# Variants of a minibinder against the thioesterase YigI

The target is the bacterial medium/long-chain acyl-CoA thioesterase YigI.

Target sequence: MQVGDPISEEIIIRARESFARQGLMAHLGVEITEVRAGIVKLRLPFRPELTQQHGYFHAGGTSAIADSAGGYAGFTLFPEGSSVLTVEFKLNLISPAQGNYLEAVGRVIKNGRTLTICQLDVWGVDGKRRKHVATGMQTLICLHDTPDLPASR

Starting binder sequence: GEYDVPEDELDETIEIIKEMLIEQVKEFKDDAEGGKVQFIVVFNGLIPRLEKELSELIKKLLS

Backbone model:
């Protein structure tokens, strides 16, 4: 399986069910728009509540969708019965975050046994215009012994 | 569970990330007016050696 390949419906369902349990993504109104092997795209629709003081998308929203896009990109390549945590990420803010929505793309660059490296990119989309507003990279860890399920008490 | 990462995998990961980071900073310094690059950096503390090496490199690249 190569990055960008179609994946089984079972993997897509697992990714979508895990994503639905992310309270922050639900609170922000984030939608998954594409799931492929090692690639996940997220969409954050504009709302005034998501803005910083000049009316752009707040960098917190940009960062949240970038982190999640990369996290789920890695998750699509992880063994069944494992889970994911972000070890770290770095995001360069290169243009004001504007548009009818932001699109985040997480793409796996290297999938090691335990550590995975992702490229992160975010665009502001407004009609026909699509502007690159952030780029970065991320390290994920595969938790081989921790299933992706709700936390137990 | 402890987060147990094989040393050779950690070495390789750090080198790849460092190479990507150097290239990215070089590209944006050339394109950005004023030559300054700004990052949001988030570490979860799960792998202290990774955090240390990346922090040191980032500080050097942004100085």
């Amino acid at each position: 399986m190569q990055v960008g390949d179609p994946i089984s419906e079972e993997i897509i369902i697992r990714a979508r069910e895990s994503f639905a349990r992310q309270g922050l993504m639900a609170h922000l109104g984030v939608e998954i728009t594409e799931v492929r092997a090692g690639i996940v795209k997220l969409r954050l629709p504009f709302r005034p509540e998501l803005t910083q003081q000049h009316g752009y998308f707040h960098a917190g929203g940009t960062s949240a969708i970038a982190d999640s896009a990369g996290g789920y990109a890695g998750f699509t390549l992880f063994p069944e019965g494992s889970s994911v945590l972000t070890v770290e990420f770095k995001l360069n803010l290169i243009s004001p975050a504007q548009g009818n929505y932001l699109e985040a793309v997480g793409r796996v660059i290297k999938n090691g046994r335990t550590l995975t490296i992702c490229q992160l990119d975010v665009w502001g989309v407004d009609g026909k215009r699509r502007k690159h507003v952030a780029t970065g990279m991320q390290t994920l860890i595969c938790l081989h012994d921790t299933p992706d399920l709700p936390a137990s008490r | 569970g402890e987060y147990d990462v094989p040393e050779d995998e950690l070495d390789e990961t750090i080198e790849i990330i460092k190479e990507m980071l150097i290239e990215q900073v070089k590209e944006f310094k050339d394109d950005a007016e004023g030559g300054k690059v700004q990052f949001i950096v988030v570490f979860n503390g799960l792998i202290p050696r990774l955090e240390k090496e990346l922090s040191e490199l980032i500080k050097k690249l942004l100085s």

All structures and binding outcomes here are computational predictions, and none has been measured.

1. What happens when the binder's valine 42 changes to methionine and its asparagine 44 to tyrosine? Predicted binding stays about the same. Met42 keeps the backbone hydrogen bond and packing with target Phe89. Tyr44 gives up a hydrogen bond to the backbone of target Thr86 and instead lies against Thr86, Val87 and Glu88, still pairing with the Val87 backbone. The preserved backbone bonds may explain the tolerance. The starting design remains the best so far.

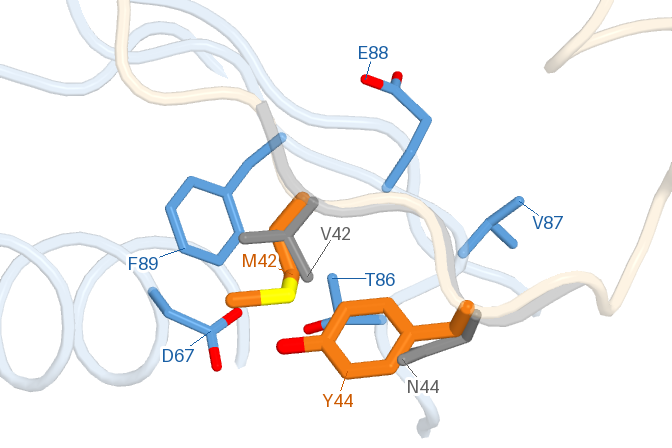
Valine 42 to methionine and asparagine 44 to tyrosine, with old side chains in gray, new ones in orange, and target residues including Thr86, Val87, Glu88 and Phe89 in blue. In every panel, a dashed line is a polar contact in that particular model; the text counts only contacts that most of the models share.

2. Does changing valine 41 to isoleucine, in the binder's strand, make a difference? The modelled interaction is essentially unchanged. Val41 rests on target Lys90, whereas isoleucine only grazes Lys90 and Phe89. Binder Gln38 picks up a contact with target Leu93, perhaps offsetting that loss. The edit is not kept.

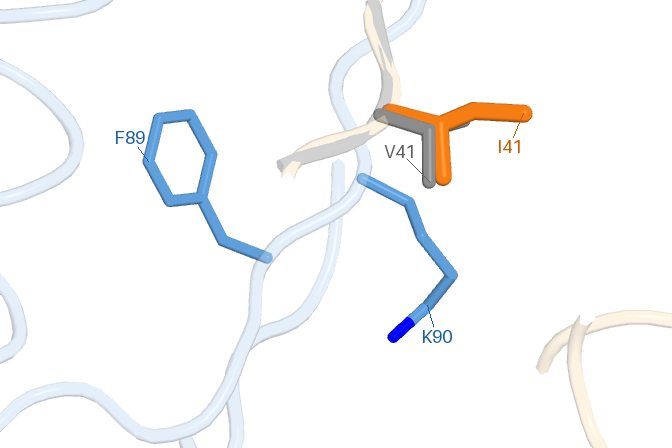
Valine 41 to isoleucine, beside target Phe89 and Lys90.

3. How about phenylalanine 43 to isoleucine in the strand, with isoleucine 58 to valine in the second helix? This pair is predicted to weaken binding. Ile43 still meets target Glu88, but the shorter Val58 no longer reaches target Lys90. Despite some gains elsewhere, binder Met20, Leu21 and Leu46 lose contact with target Ile117, Met137 and Val87, respectively. Looser hydrophobic packing is a plausible cause, though neither edit can be blamed alone. Both are dropped.

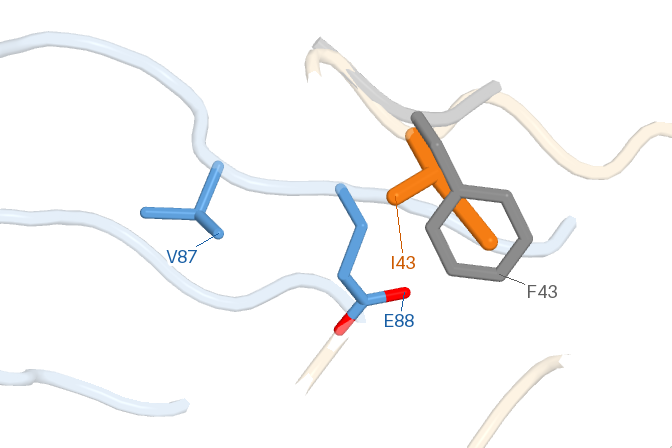
Phenylalanine 43 to isoleucine, with target Val87 and Glu88.

4. What does isoleucine 16 to histidine do in the binder's first helix? It leaves predicted binding about level. Histidine lies against target Lys110 and Ile117 just as isoleucine does, which suggests that this spot can accommodate a more polar ring. The best design so far keeps Ile16.

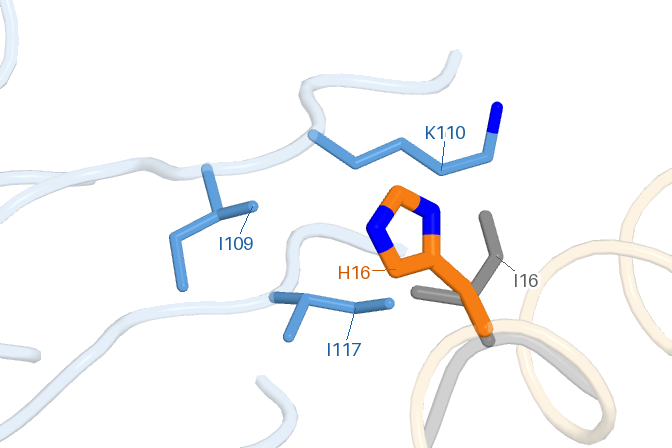
Isoleucine 16 to histidine, near target Ile109, Lys110 and Ile117.

5. And glutamate 9 to leucine, earlier in the same helix? Predicted binding is weaker. Glu9 sits against the target's Gly112 to Thr114 loop and hydrogen bonds to the backbone of Arg113, Thr114 and Leu115. A greasy leucine may be a poor neighbor for those polar groups, but the variant cannot be placed reliably on the target, so its contacts are unknown. Glu9 stays.

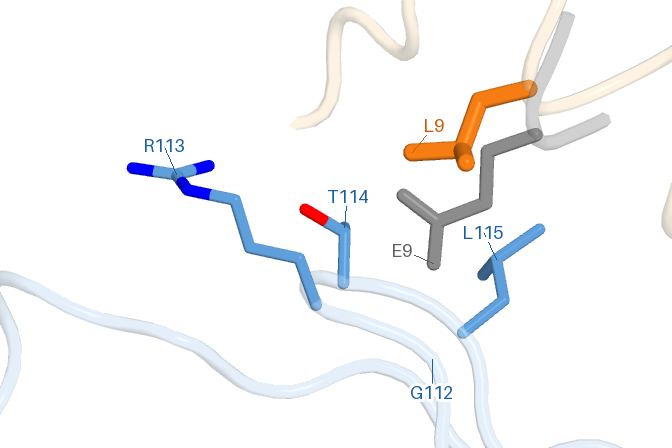
Glutamate 9 to leucine, with target Gly112, Arg113, Thr114 and Leu115.

6. What follows from changing valine 37 to phenylalanine and phenylalanine 39 to methionine? The modelled interaction gets stronger. In the loop before the binder's strand, Phe37 settles against target Asn92, which valine only brushes. Met39 touches target Leu91 and Asn92 lightly, and binder Gln38 gains contact with target Leu93. An aromatic ring may fit better at 37 than at 39, but the two effects cannot be separated. This becomes the best design so far.

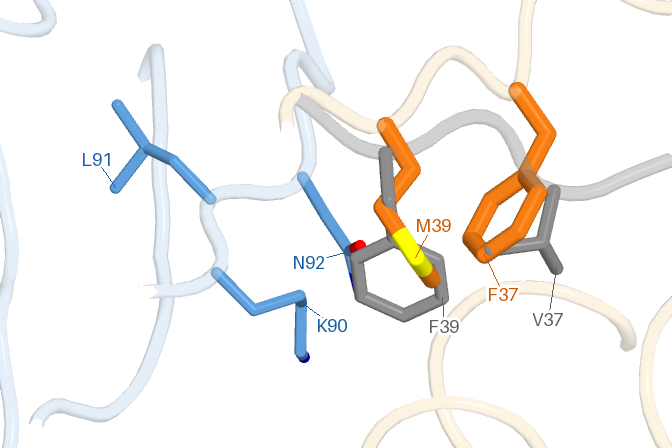
Valine 37 to phenylalanine and phenylalanine 39 to methionine, alongside target Lys90, Leu91 and Asn92.

7. How does this new design respond to changing glutamate 9 to threonine? Predicted binding hardly moves. Thr9 loses the hydrogen bonds to the target backbone and makes no lasting contact, while binder Leu50 and Leu54 gain packing against target Thr139 and Met137. Those bonds therefore seem dispensable here, and leucine's earlier penalty may reflect its bulk or greasiness. Glutamate is retained.

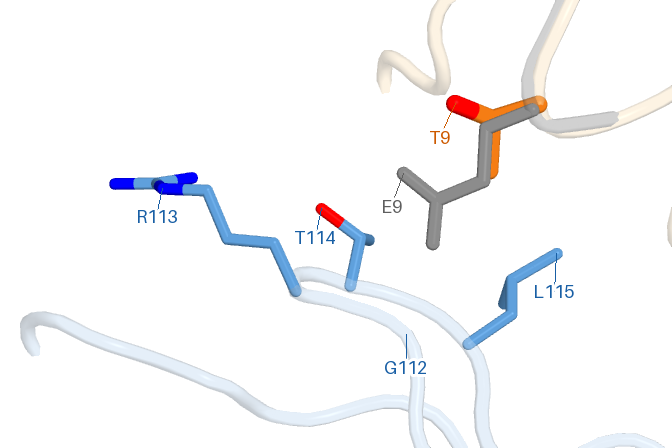
Glutamate 9 to threonine, with target residues Gly112 through Leu115.

8. What is the effect of isoleucine 40 to threonine in the binder's strand? The edit is predicted to destabilize the complex. The backbone hydrogen bond to target Leu91 survives, but both residue 40 and binder Gln38 lose their packing against target Leu93. Smaller, polar threonine probably covers that hydrophobic side chain poorly, and the edit is discarded.

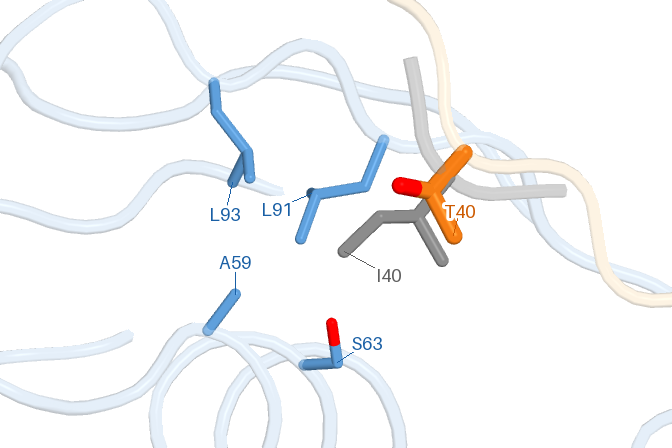
Isoleucine 40 to threonine, among target Ala59, Ser63, Leu91 and Leu93.

9. What if isoleucine 17 goes to alanine and glutamine 24 to isoleucine, both in the first helix? There is no clear change in predicted binding. Ile17 presses on target Ile117 and Thr139, while alanine only skims Ile117 and Met137. Ile24 exchanges hydrogen bonds to target Gln119 and the Gly136 backbone for added packing on Met137. A gain at one site could be masking a loss at the other. Neither edit is carried forward.

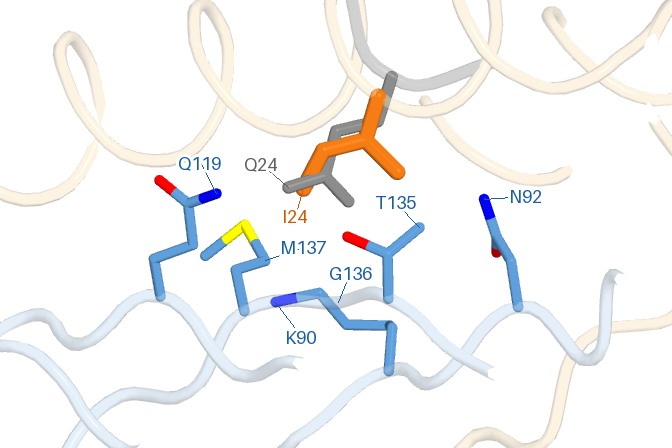
Glutamine 24 to isoleucine, with target residues including Gln119, Gly136 and Met137.

10. Does valine 42 to leucine alter the picture? The complex is predicted to be about as stable as before. Like valine and methionine, leucine rests on target Phe89 and keeps the backbone hydrogen bond to it. This binder position appears to accept several hydrophobic shapes, and Val42 stays.

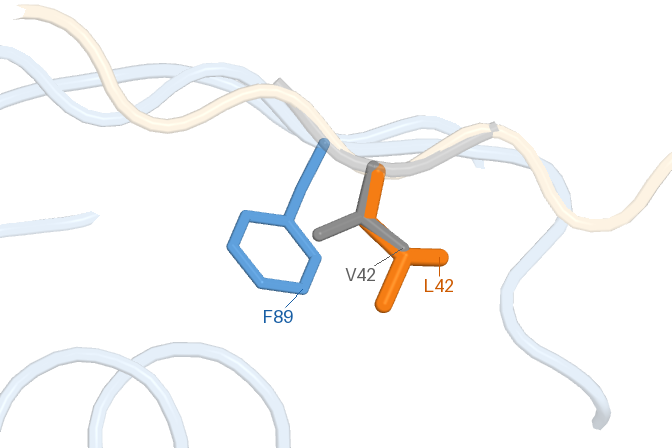
Valine 42 to leucine, next to target Phe89.

11. What comes of changing isoleucine 17 to leucine? Predicted binding is stronger. Leu17 keeps the contact with target Ile117 but leans on Met137 in place of Thr139. Binder Leu54 also reaches Met137, while binder Val41 leaves target Lys90. Leucine and isoleucine are the same size, so the benefit may come from where the side chain branches, or from leucine's greater preference for helices. The edit joins the best design so far.

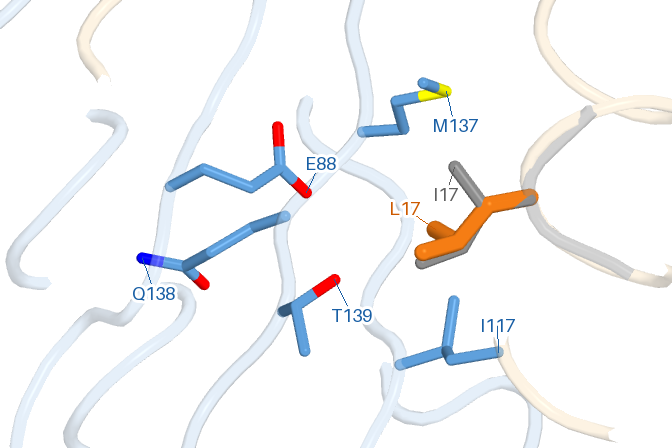
Isoleucine 17 to leucine, with target residues including Ile117, Met137 and Thr139.

12. How does phenylalanine 28 to serine, late in the first helix, fare? It is predicted to strengthen binding. Phe28 lies on target Ile94, whereas Ser28 touches and hydrogen bonds to target Asn92. Binder Phe37 takes over the Ile94 contact, although binder Gln24 loses its bond to target Gln119. The small serine seems to supply a polar partner while leaving room for the other ring. Ser28 is carried forward.

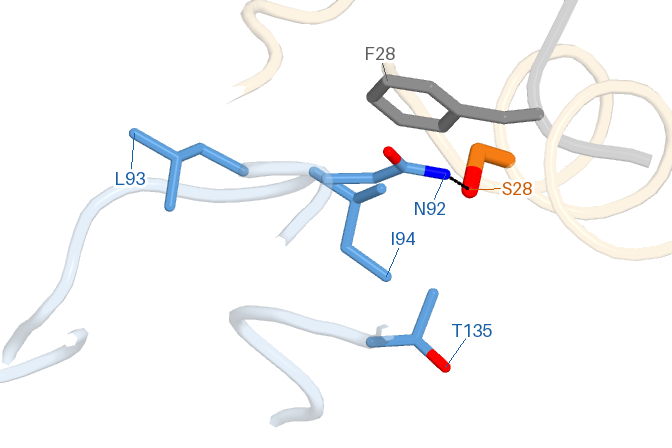
Phenylalanine 28 to serine, near target Asn92, Leu93, Ile94 and Thr135.

13. What about leucine 17 to asparagine, together with methionine 39 back to phenylalanine? The modelled interaction gets weaker. Asn17 hydrogen bonds to target Lys90 and Thr139 and still touches Met137, but leaves Ile117. Phe39 spreads from target Lys90 onto Leu91 and Asn92. Meanwhile, binder Met20 loses target Ile117, and binder Leu21 loses target Met137. A polar group may disrupt this hydrophobic cluster by more than its new bonds repay, though Phe39 could contribute too. Neither edit is kept.

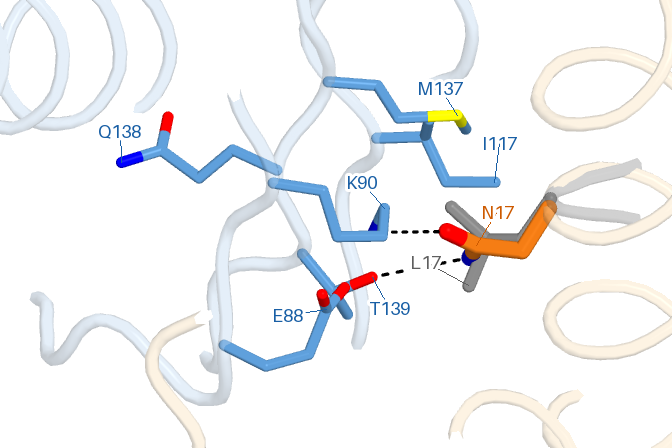
Leucine 17 to asparagine, with target residues including Lys90, Ile117, Met137 and Thr139.

14. Does it matter if the strand's phenylalanine 43 changes to histidine? Predicted binding is much the same. Either ring lies against target Glu88, and nearby contacts reshuffle, with binder Val41 gaining target Lys90 as binder Leu21, Gln24 and Met39 lose it. A more polar ring appears acceptable here, but Phe43 remains.

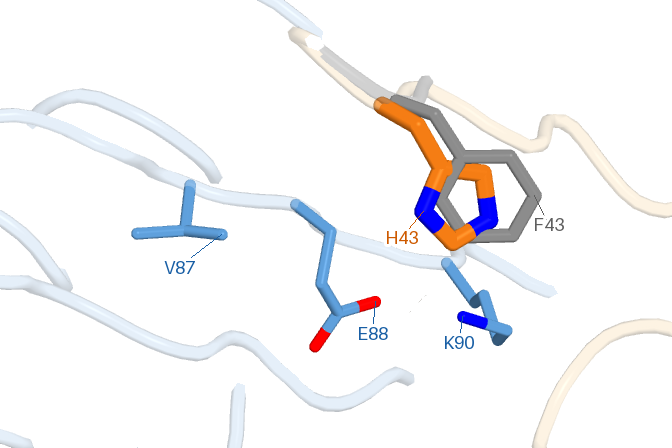
Phenylalanine 43 to histidine, beside target Val87, Glu88 and Lys90.

15. What happens with leucine 21 to proline in the first helix? Predicted binding is far weaker. Leu21 lies against target Lys90 and Met137, while proline holds no stable contact, and binder Met20 slips off target Ile109 and Ile117. Proline lacks the backbone NH needed for helical hydrogen bonding, so it probably distorts the helix as well as removing a packing side chain. The edit is rejected.

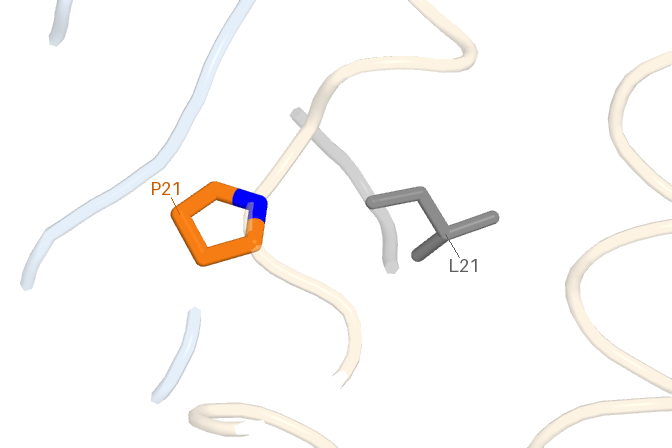
Leucine 21 to proline, with the old binder overlaid on the new pose.

16. How does isoleucine 16 to tyrosine compare? The modelled interaction holds roughly steady. Tyr16 keeps target Lys110 and Ile117 and adds Ile109. Among other shifts, binder Met20 loses target Ile109 and Ile117, and binder Leu17 loses target Met137. The larger ring may simply redistribute the packing, and Ile16 stays.

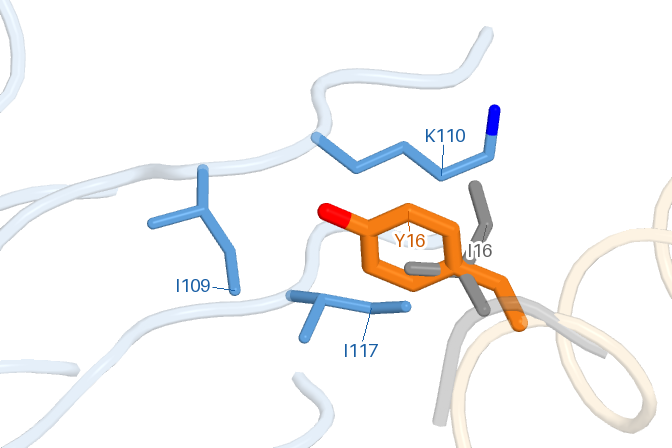
Isoleucine 16 to tyrosine, near target Ile109, Lys110 and Ile117.

The best design overall is variant 12, which carries isoleucine 17 to leucine, phenylalanine 28 to serine, valine 37 to phenylalanine and phenylalanine 39 to methionine. Its predicted binding is far stronger than the starting design's, and its interface is modelled with confidence.

Final binder sequence: GEYDVPEDELDETIEILKEMLIEQVKESKDDAEGGKFQMIVVFNGLIPRLEKELSELIKKLLS

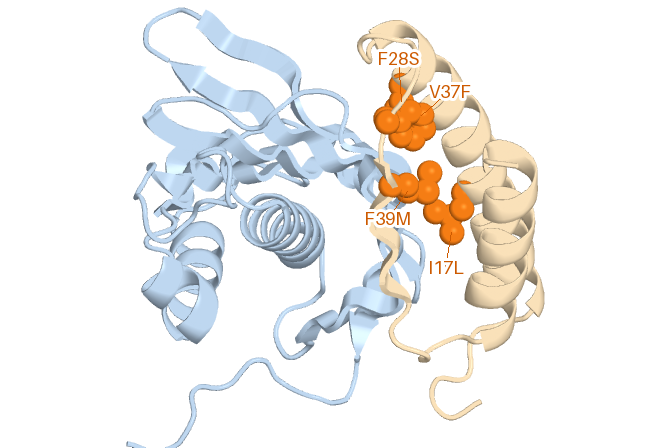
The whole final complex, with the target in pale blue, the binder in pale orange and side chains that differ from the start as orange spheres.

Against YigI, the predictions favor a binder strand that pairs with the target's backbone, joining binder Gln38, Ile40, Val42 and the adjoining Asn44 to target Leu93, Leu91, Phe89 and Val87. Position 40 does better with hydrophobic isoleucine than with threonine, while positions 41 to 44 tolerate some variation. Near target Asn92 and Ile94, the favored arrangement is a small hydrogen-bonding residue at binder position 28 and an aromatic ring at 37, accompanied by Met39.

The predictions also favor an intact helix laying hydrophobic Leu17, Met20 and Leu21 over the patch around target Ile117 and Met137. Leucine outranks isoleucine at binder position 17, whereas 16 accepts isoleucine, histidine or tyrosine, and 9 accepts polar glutamate or threonine. They argue against leucine at 9, against Ile43 combined with Val58, against Asn17 combined with Phe39, and most strongly against proline at 21, within the helix that covers the target's hydrophobic patch.